User: The target is a DUF4262 domain-containing protein from Pseudomonas: MAKHHKGCACCSEGREAFLERLEKIIHEVGHAVITTGSEIAEGTIAMAYTMGLSDQGLPELLLFGIAGEPAMEILNAAADMLRRGELPVDVPVEKLLNLPIVVKAVPPEAAAEYIVQANGRAGRELPALQLVWPDPVGRFAWEPQFDEGFRFQPAPYEKRHVLH

The starting minibinder is: VRFKDAQETPYETDINAEYNPEREGYLVQLFLFKDGDLVLLPGLLKKDKSEVNLTDADGKVYTVVMYDDNN

The two are predicted to dock like this:
């Protein structure tokens, strides 16, 4: 009996049943969302990502610093936009949250340490799009006056982004 | 430690928090599921304080309280 849940559903229902449920969701919805639990206060960064978008030839979506139901809501909405061809990269997207989100491409090798279950399911390293969100005044980590107190989102999108 | 919304609101809410040693406080995120929209109100709760007030675009104030989970 698993009494120390970290938001991991596989501990409460068994891994095989959990994976079957995720496959049903992917079949019915087009993707599933994998989230970390409520351990934000332990100094680990919250993370959520999609699984199953690769079945449609799309990158997976990746979000840091937001956990639980809000992360699911953001990722579900972003996945719907992505399927419609309405999720642009490198420009502000204002339909997901009251703050702008900028979507950044993450190469497969940089995404691999994060989207582990999606890669395991696909049998290969998948590309991702990271949904980056700003400090409280709307500045992003690459802007000069970004509030350093809010620099907690990993930046895997910075790897190999500069082509000469 | 734990965090809660100190007021009754007509919306579903959720709170995320992460300690930032450089700011000596918790980076707090109050989420409101407001009429089909997701609203994030971020703030900083200094470690020597027990609460922080977060203000939405309409000027409404939400208080997030930090408390000991031994209580």
């Amino acid at each position: 009996m698993a009494k120390h849940h970290k938001g991991c559903a596989c501990c409460s229902e068994g891994r095989e049943a959990f994976l079957e449920r995720l496959e049903k969701i992917i079949h019915e919805v087009g993707h599933a969302v994998i989230t970390t639990g409520s351990e934000i206060a332990e100094g680990t960064i919250a993370m959520a990502y999609t699984m199953g978008l690769s079945d449609q030839g799309l990158p997976e979506l990746l979000l840091f610093g937001i956990a639980g139901e809000p992360a699911m809501e953001i990722l579900n909405a972003a996945a719907d936009m992505l399927r419609r061809g309405e999720l642009p990269v490198d420009v502000p997207v204002e339909k997901l949250l009251n703050l702008p989100i900028v979507v950044k491409a993450v190469p497969p090798e940089a995404a691999a340490e994060y989207i582990v279950q999606a890669n395991g399911r696909a049998g290969r390293e998948l590309p991702a799009l990271q949904l980056v969100w700003p400090d409280p005044v709307g500045r992003f980590a690459w802007e000069p006056q970004f509030d350093e107190g809010f620099r907690f989102q990993p930046a895997p999108y910075e790897k190999r982004h500069v082509l000469h | 430690v734990r965090f809660k919304d100190a007021q009754e609101t007509p919306y579903e809410t959720d709170i995320n928090a992460e300690y930032n040693p450089e700011r000596e406080g918790y980076l707090v995120q109050l989420f409101l599921f407001k009429d089909g929209d997701l609203v994030l109100l971020p703030g900083l709760l200094k470690k020597d304080k027990s609460e922080v007030n977060l203000t939405d675009a309409d000027g409404k104030v939400y208080t997030v309280v930090m408390y000991d989970d031994n209580n």

How does it sit on the target?

Expert: Every structure here, and the effect of every replacement, is computed rather than measured. The binder's third strand lays Leu27 against target Phe150 and Phe152, and Phe31 and Phe33 around target Pro70, in a helix. From the fourth strand, Leu38 and Leu40 flank target Leu97. In the binder's loops, Glu12 lies near target Glu69, and Arg23 pairs with target Asp147.

User: What happens in the first round, Val39 to Leu?

Expert: The model makes this variant less likely to bind, so the start remains the parent sequence. Val39, on the fourth strand, rests against target Asn98; with leucine, no reliable complex emerges. Valine branches close to the backbone, which suits strands, and losing that shape may be the cost.

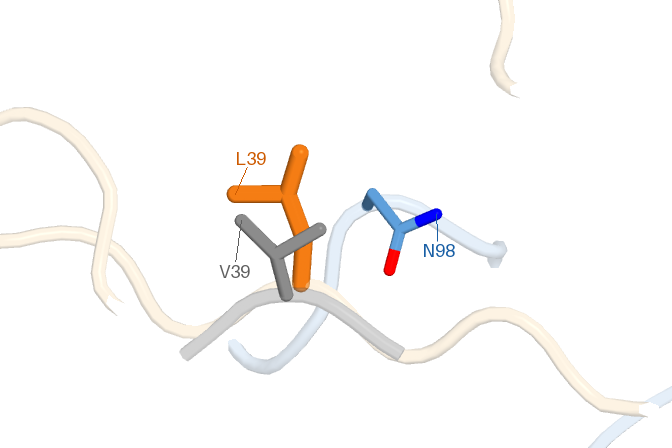
Binder Val39 to Leu beside target Asn98, with the old side chain gray, the new one orange and target residues blue. These views use one predicted model apiece and draw its polar contacts as dashes; some don't hold up in repeat predictions, and the text doesn't count them.

User: And Glu12 to Lys?

Expert: Binding becomes more likely, by the model, and Lys12 enters the parent sequence. Glutamate puts a negative charge beside target Glu69, whereas lysine forms a salt bridge with it. Turning repulsion into attraction probably explains the gain, even though binder Leu27 loses touch with target Phe150.

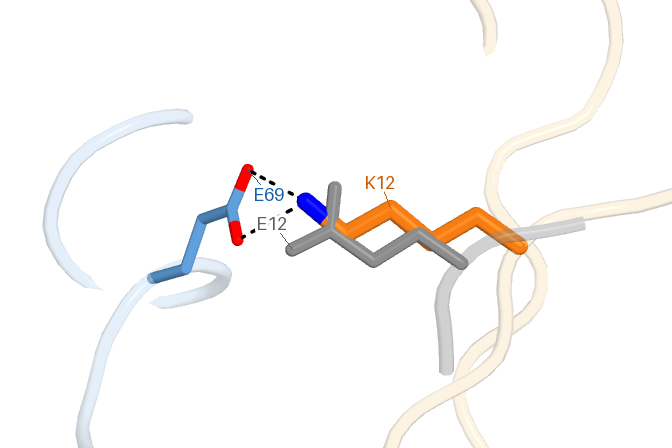
Binder Glu12 to Lys, with target Glu69.

User: What about Phe33 to Asp together with Leu38 to Lys?

Expert: The pair is predicted to be far less likely to bind and is dropped. In the parent sequence, Phe33 covers target Glu69, Pro70 and Glu73, while Leu38 meets target Pro70, Ile74 and Leu97. The variant cannot be placed with confidence. Charges probably suit this largely greasy patch poorly, though neither replacement can be blamed alone.

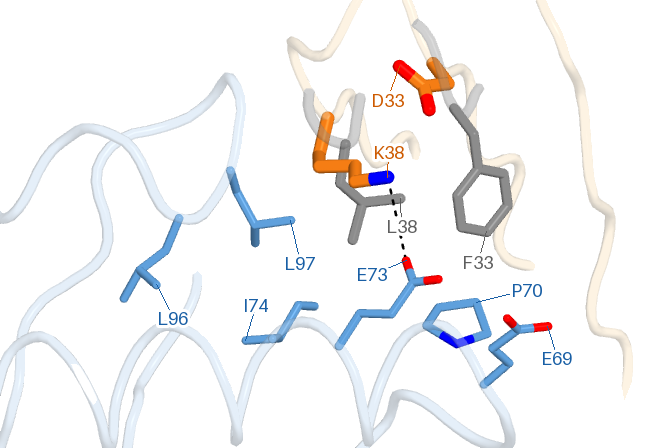
Binder Phe33 to Asp and Leu38 to Lys, with target Glu69, Pro70, Glu73, Ile74 and Leu97.

User: How does Phe33 to Val fare?

Expert: It is less likely to bind in the prediction, so Phe33 stays. Valine keeps no steady hold on the target helix, presumably lacking the ring's reach. The salt bridges from binder Lys12 and Arg23 also disappear, as does binder Asn20's hydrogen bond, although Arg23 gains one to the backbone of target Glu148.

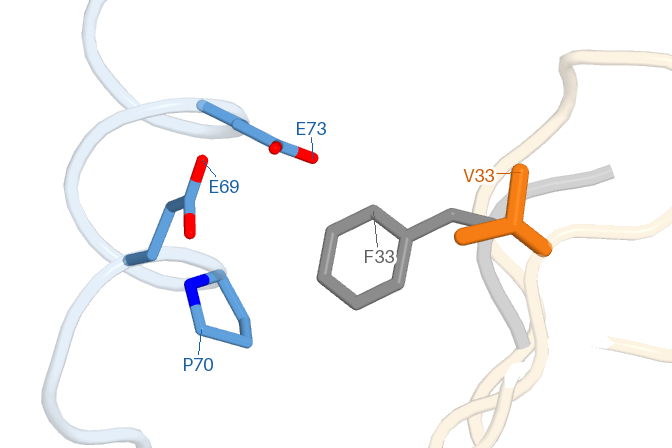
Binder Phe33 to Val, with target Glu69, Pro70 and Glu73.

User: What does Lys12 to Leu do?

Expert: Modelled binding becomes far less likely, and the parent sequence keeps its lysine. Leucine gives up the salt bridge to target Glu69 without finding another partner. Binder Phe33 also leaves the helix, though Leu27 regains target Phe150. This suggests that the charge pair helps seat the nearby ring.

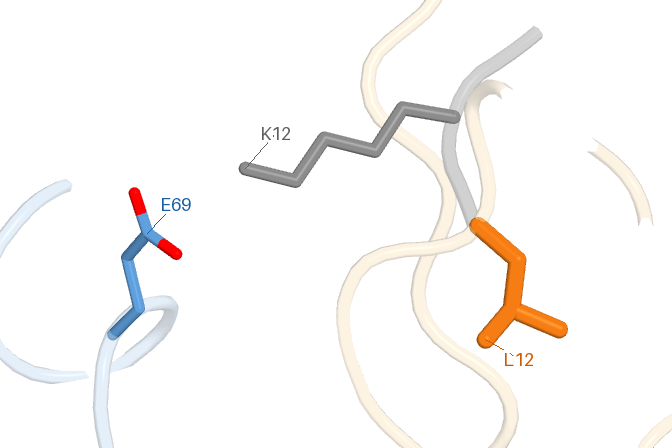
Binder Lys12 to Leu, with target Glu69.

User: And Leu44 to Pro?

Expert: By the model, this design is far less likely to bind, and it is set aside. Leu44 has no steady target contact at this stage, yet proline leaves no dependable complex. Proline lacks a backbone amide hydrogen and restricts the chain's shape, so it may distort the fourth strand, which carries several interface residues.

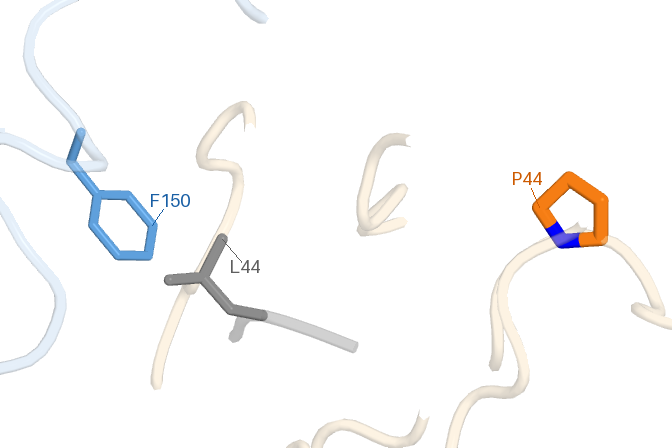
Binder Leu44 to Pro, laid onto the earlier design's pose, with target Phe150.

User: What comes of Glu18 to Ser?

Expert: The variant is more likely to bind, by the model, and becomes the parent sequence. Either side chain, on the second strand, only grazes target Thr44, so local contacts do not explain the gain. Elsewhere, binder Tyr26 meets target Ile40 and binder Leu27 regains target Phe150. Binder Arg23 trades its salt bridge for a hydrogen bond to the backbone of target Glu148, while binder Asn20 loses its bond to target Gly149.

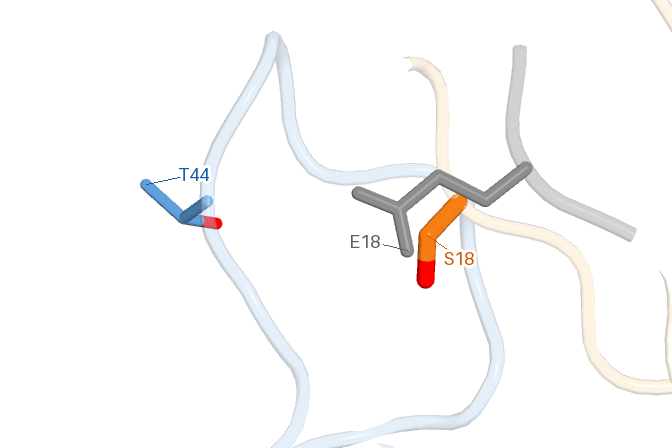
Binder Glu18 to Ser, with target Thr44.

User: How about Gln29 to Lys?

Expert: The predicted chance of binding is about the same, so Gln29 stays. Both residues, on the third strand, hydrogen-bond to the backbone of target Gly65 and lean on target Trp133. Lysine adds a salt bridge to target Glu39, perhaps offset by the cost of partly burying its charge.

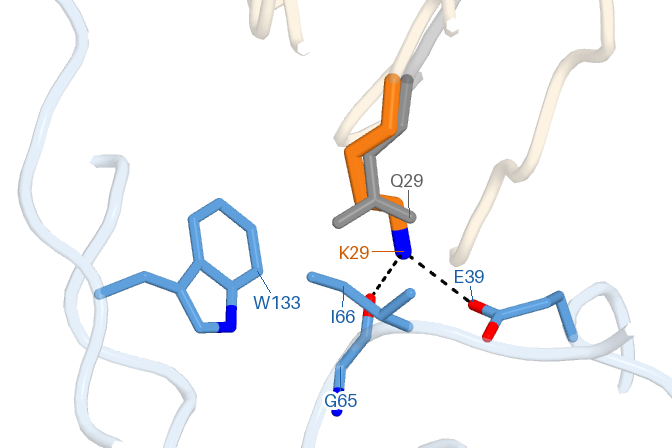
Binder Gln29 to Lys, with target Glu39, Gly65, Ile66 and Trp133.

User: This round combines Tyr19 to Arg with Phe33 to Leu. What follows?

Expert: The model finds binding less likely, and neither is kept. Binder Tyr19 skims target Ile40 and Gly43, whereas arginine lies against target Glu42. Leucine at 33 loses the ring's helix contacts, and binder Gln29 parts from target Trp133. The resemblance to valine at 33 points to the missing ring, but arginine may contribute.

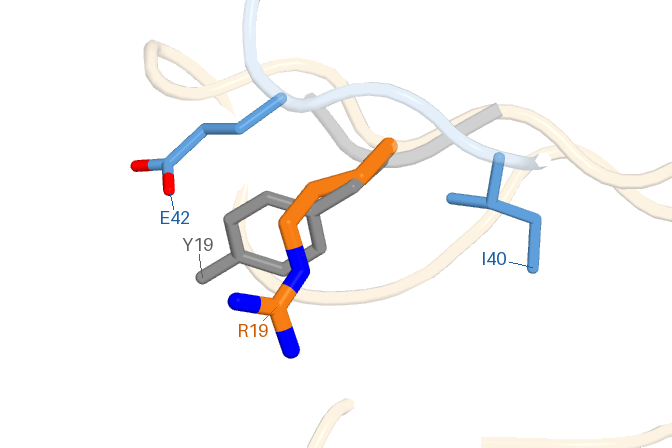
Binder Tyr19 to Arg, with target Ile40 and Glu42.

User: And Ala17 to Tyr?

Expert: Binding is about as likely as before in the model, and alanine remains. From the second strand, Ala17 brushes target Ser38, Glu39 and Ile40. Tyrosine finds no lasting contact despite its size, and binder Tyr26 loses target Ile40, so the added bulk appears to buy nothing.

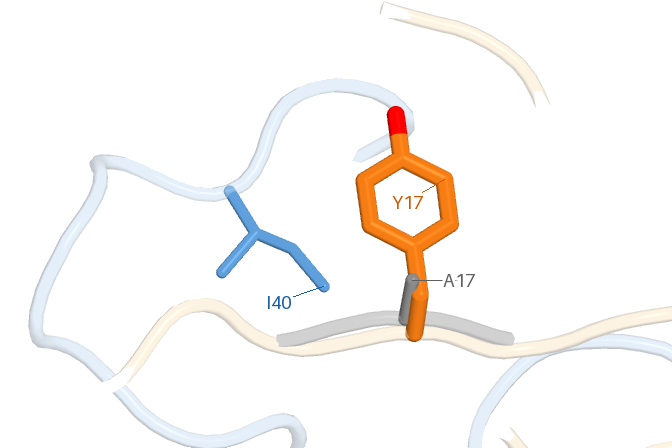
Binder Ala17 to Tyr, with target Ile40.

User: What about Asn20 to Asp with Gly25 to Phe?

Expert: Together they make predicted binding more likely, and both join the parent sequence. Neither old residue has a steady target contact. Now Asp20, on the second strand, meets target Phe152, and Phe25, on the third, covers target Gly149 and Phe152. Binder Ser18 also reaches Phe152, and binder Arg23 bonds to the backbone of target Arg151, while binder Gln29 and Leu40 lose target Trp133. Fuller enclosure of this target loop may explain the gain, but the credit cannot be divided.

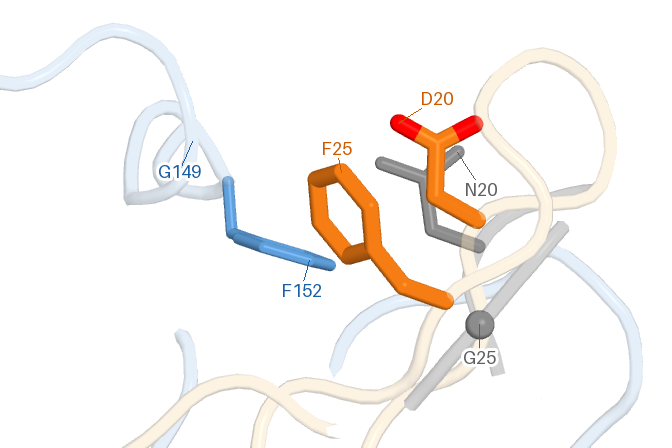
Binder Asn20 to Asp and Gly25 to Phe, with target Gly149 and Phe152.

User: What does Val1 to Arg do?

Expert: It leaves the modelled likelihood of binding essentially unchanged and is not carried forward. Both residues only brush target Ile40 from the binder's tip, where a side chain probably has room to vary. Binder Leu40 loses contact with target Leu99 at no evident cost.

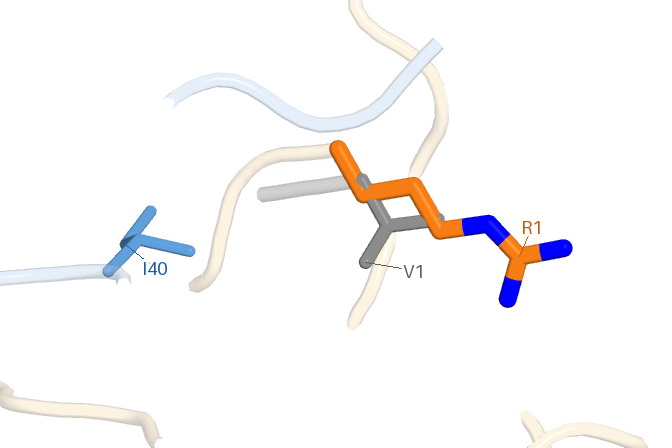
Binder Val1 to Arg, with target Ile40.

User: And Asp5 to Leu with Asn16 to Gln?

Expert: This design is more likely to bind, by the model, and takes over as the parent sequence. Position 5, on the first strand, has no steady target contact either way. On the second strand, Gln16 rests on target Ala67 and hydrogen-bonds to its backbone, just as Asn16 does. The contacts reveal neither the reason nor which replacement matters.

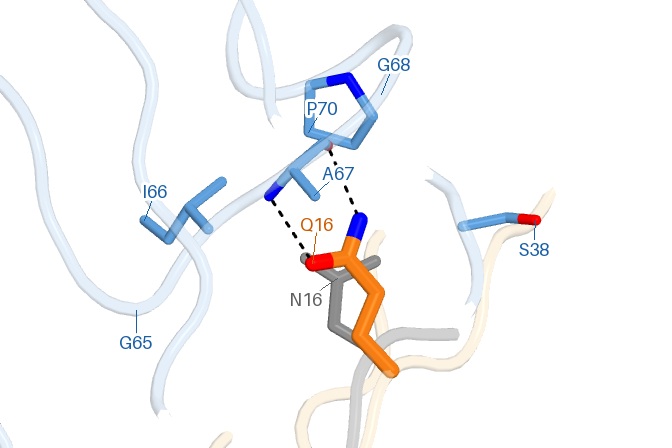
Binder Asn16 to Gln, with target Ala67 and neighbors including Ile66, Gly68 and Pro70.

User: How does Leu27 to Met fare?

Expert: The prediction hardly moves, so Leu27 is retained. Either side chain reaches from the third strand to target Trp133, Phe150 and Phe152. This aromatic cluster seems to accept both of these similarly sized hydrophobic residues.

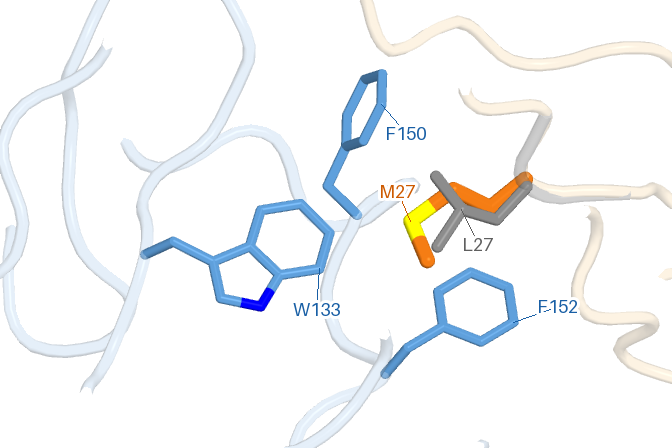
Binder Leu27 to Met, with target Trp133, Phe150 and Phe152.

User: What about Leu40 to Phe?

Expert: The model rates it about equally likely to bind, and leucine stays. Both residues touch target Leu97 and Leu99 and keep a backbone hydrogen bond to target Asn98. The ring additionally reaches target Ile66 and Trp133, but binder Pro42 loses target Pro136, so gains and losses may cancel.

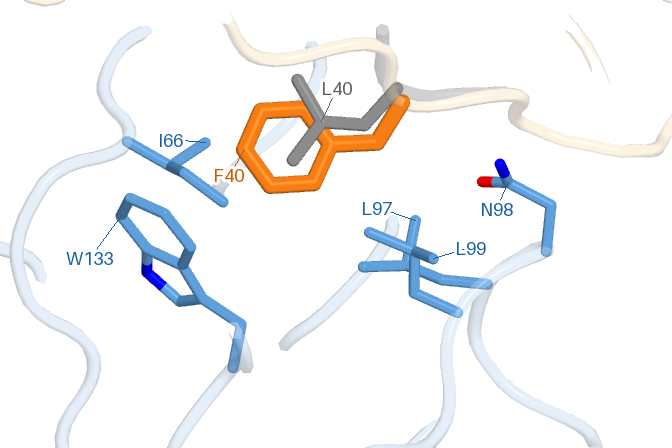
Binder Leu40 to Phe, with target Ile66, Leu97, Asn98, Leu99 and Trp133.

User: And Val39 to Ile?

Expert: Predicted binding holds level, leaving the parent sequence as it is. Isoleucine sits against target Asn98 as valine does. Unlike leucine, it shares valine's branching next to the backbone, which supports the idea that this strand position prefers that shape.

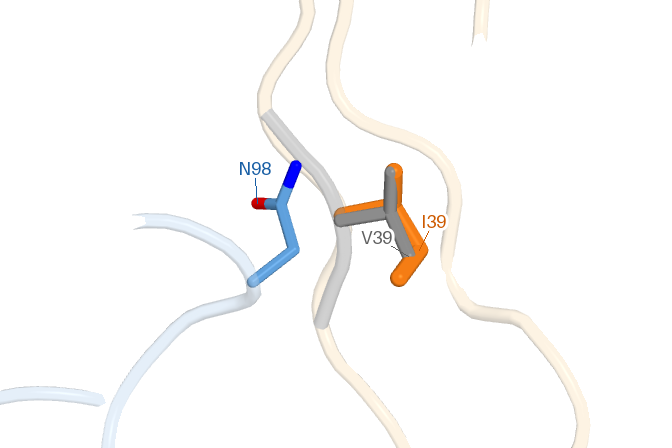
Binder Val39 to Ile, with target Asn98.

User: What happens with Phe31 to Asp?

Expert: Binding is far less likely, by the model, so Phe31 remains. Its ring extends from the third strand onto target Ile66 and Pro70, and with aspartate there is no trustworthy placement. A small charged group probably both removes that packing and resists burial against a nonpolar surface.

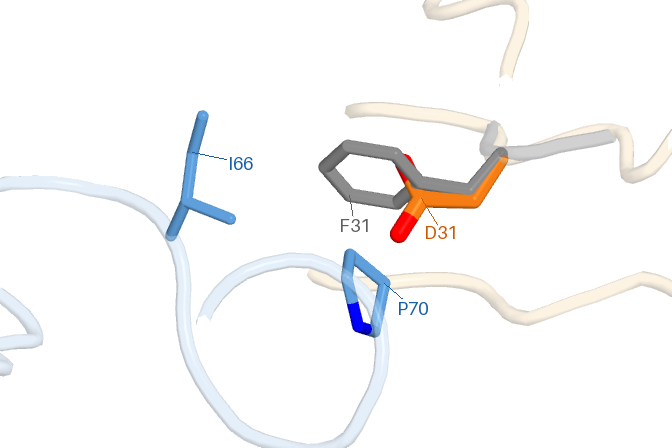
Binder Phe31 to Asp, laid onto the earlier design's pose, with target Ile66 and Pro70.

User: How about Phe25 to Thr?

Expert: The computed chance of binding is much the same, and Phe25 is kept. Threonine only grazes target Phe152, where the ring covers both it and Gly149. Binder Phe3 and Ala17 gain target Ile40, and binder Leu40 regains target Trp133, while the links from binder Pro21 to target Gly43 and from binder Arg23 to target Arg151 lapse. The ring thus seems dispensable, a reason not to credit it alone for the earlier paired gain.

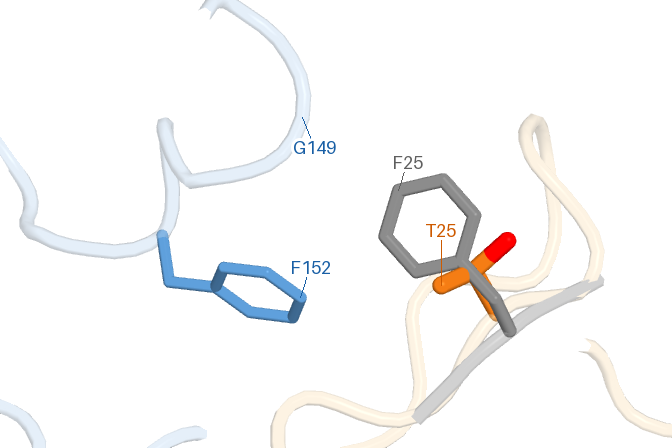
Binder Phe25 to Thr, with target Gly149 and Phe152.

User: Which design comes out best overall?

Expert: It carries Asp5 to Leu, Glu12 to Lys, Asn16 to Gln, Glu18 to Ser, Asn20 to Asp and Gly25 to Phe. The model finds it far more likely to bind than the start and is confident of its interface.

Its sequence is: VRFKLAQETPYKTDIQASYDPEREFYLVQLFLFKDGDLVLLPGLLKKDKSEVNLTDADGKVYTVVMYDDNN

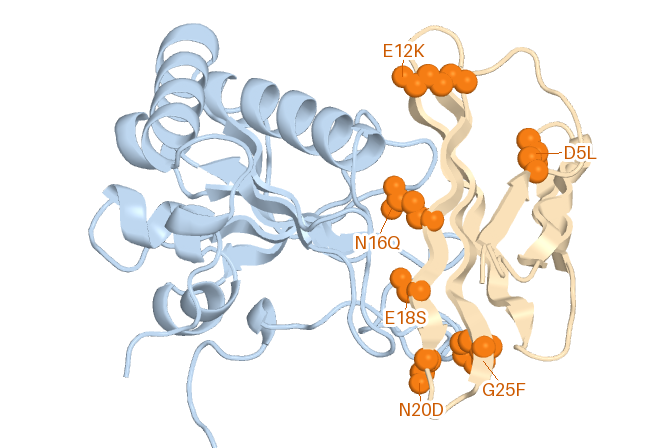
The whole final complex, with the target pale blue, the binder pale orange and side chains that differ from the start as orange spheres.

User: What does this target want from a binder?

Expert: The predictions favor a hydrophobic strand face with a positive charge beside it. Binder Phe31 and Phe33 cover the region around target Pro70, supported by binder Leu38, while Lys12 pairs with target Glu69. Binder position 27 takes leucine or methionine against the target's aromatic cluster, position 40 takes leucine or phenylalanine by target Leu97 and Leu99, and position 39 suits valine or isoleucine.

Around that core, binder Gln16, Arg23 and Gln29 hydrogen-bond to the target's backbone. Serine is favored over glutamate at binder position 18, next to target Phe152. Binder Asp20 with Phe25, and Leu5 with Gln16, are favored as pairs, though threonine serves about as well at 25.

The predictions argue against glutamate or leucine at 12, smaller side chains at 33, leucine at 39, proline at 44, and charges in the patch formed by 31, 33 and 38. Extra bulk at 17 or a positive charge at 1 or 29 brings no predicted benefit.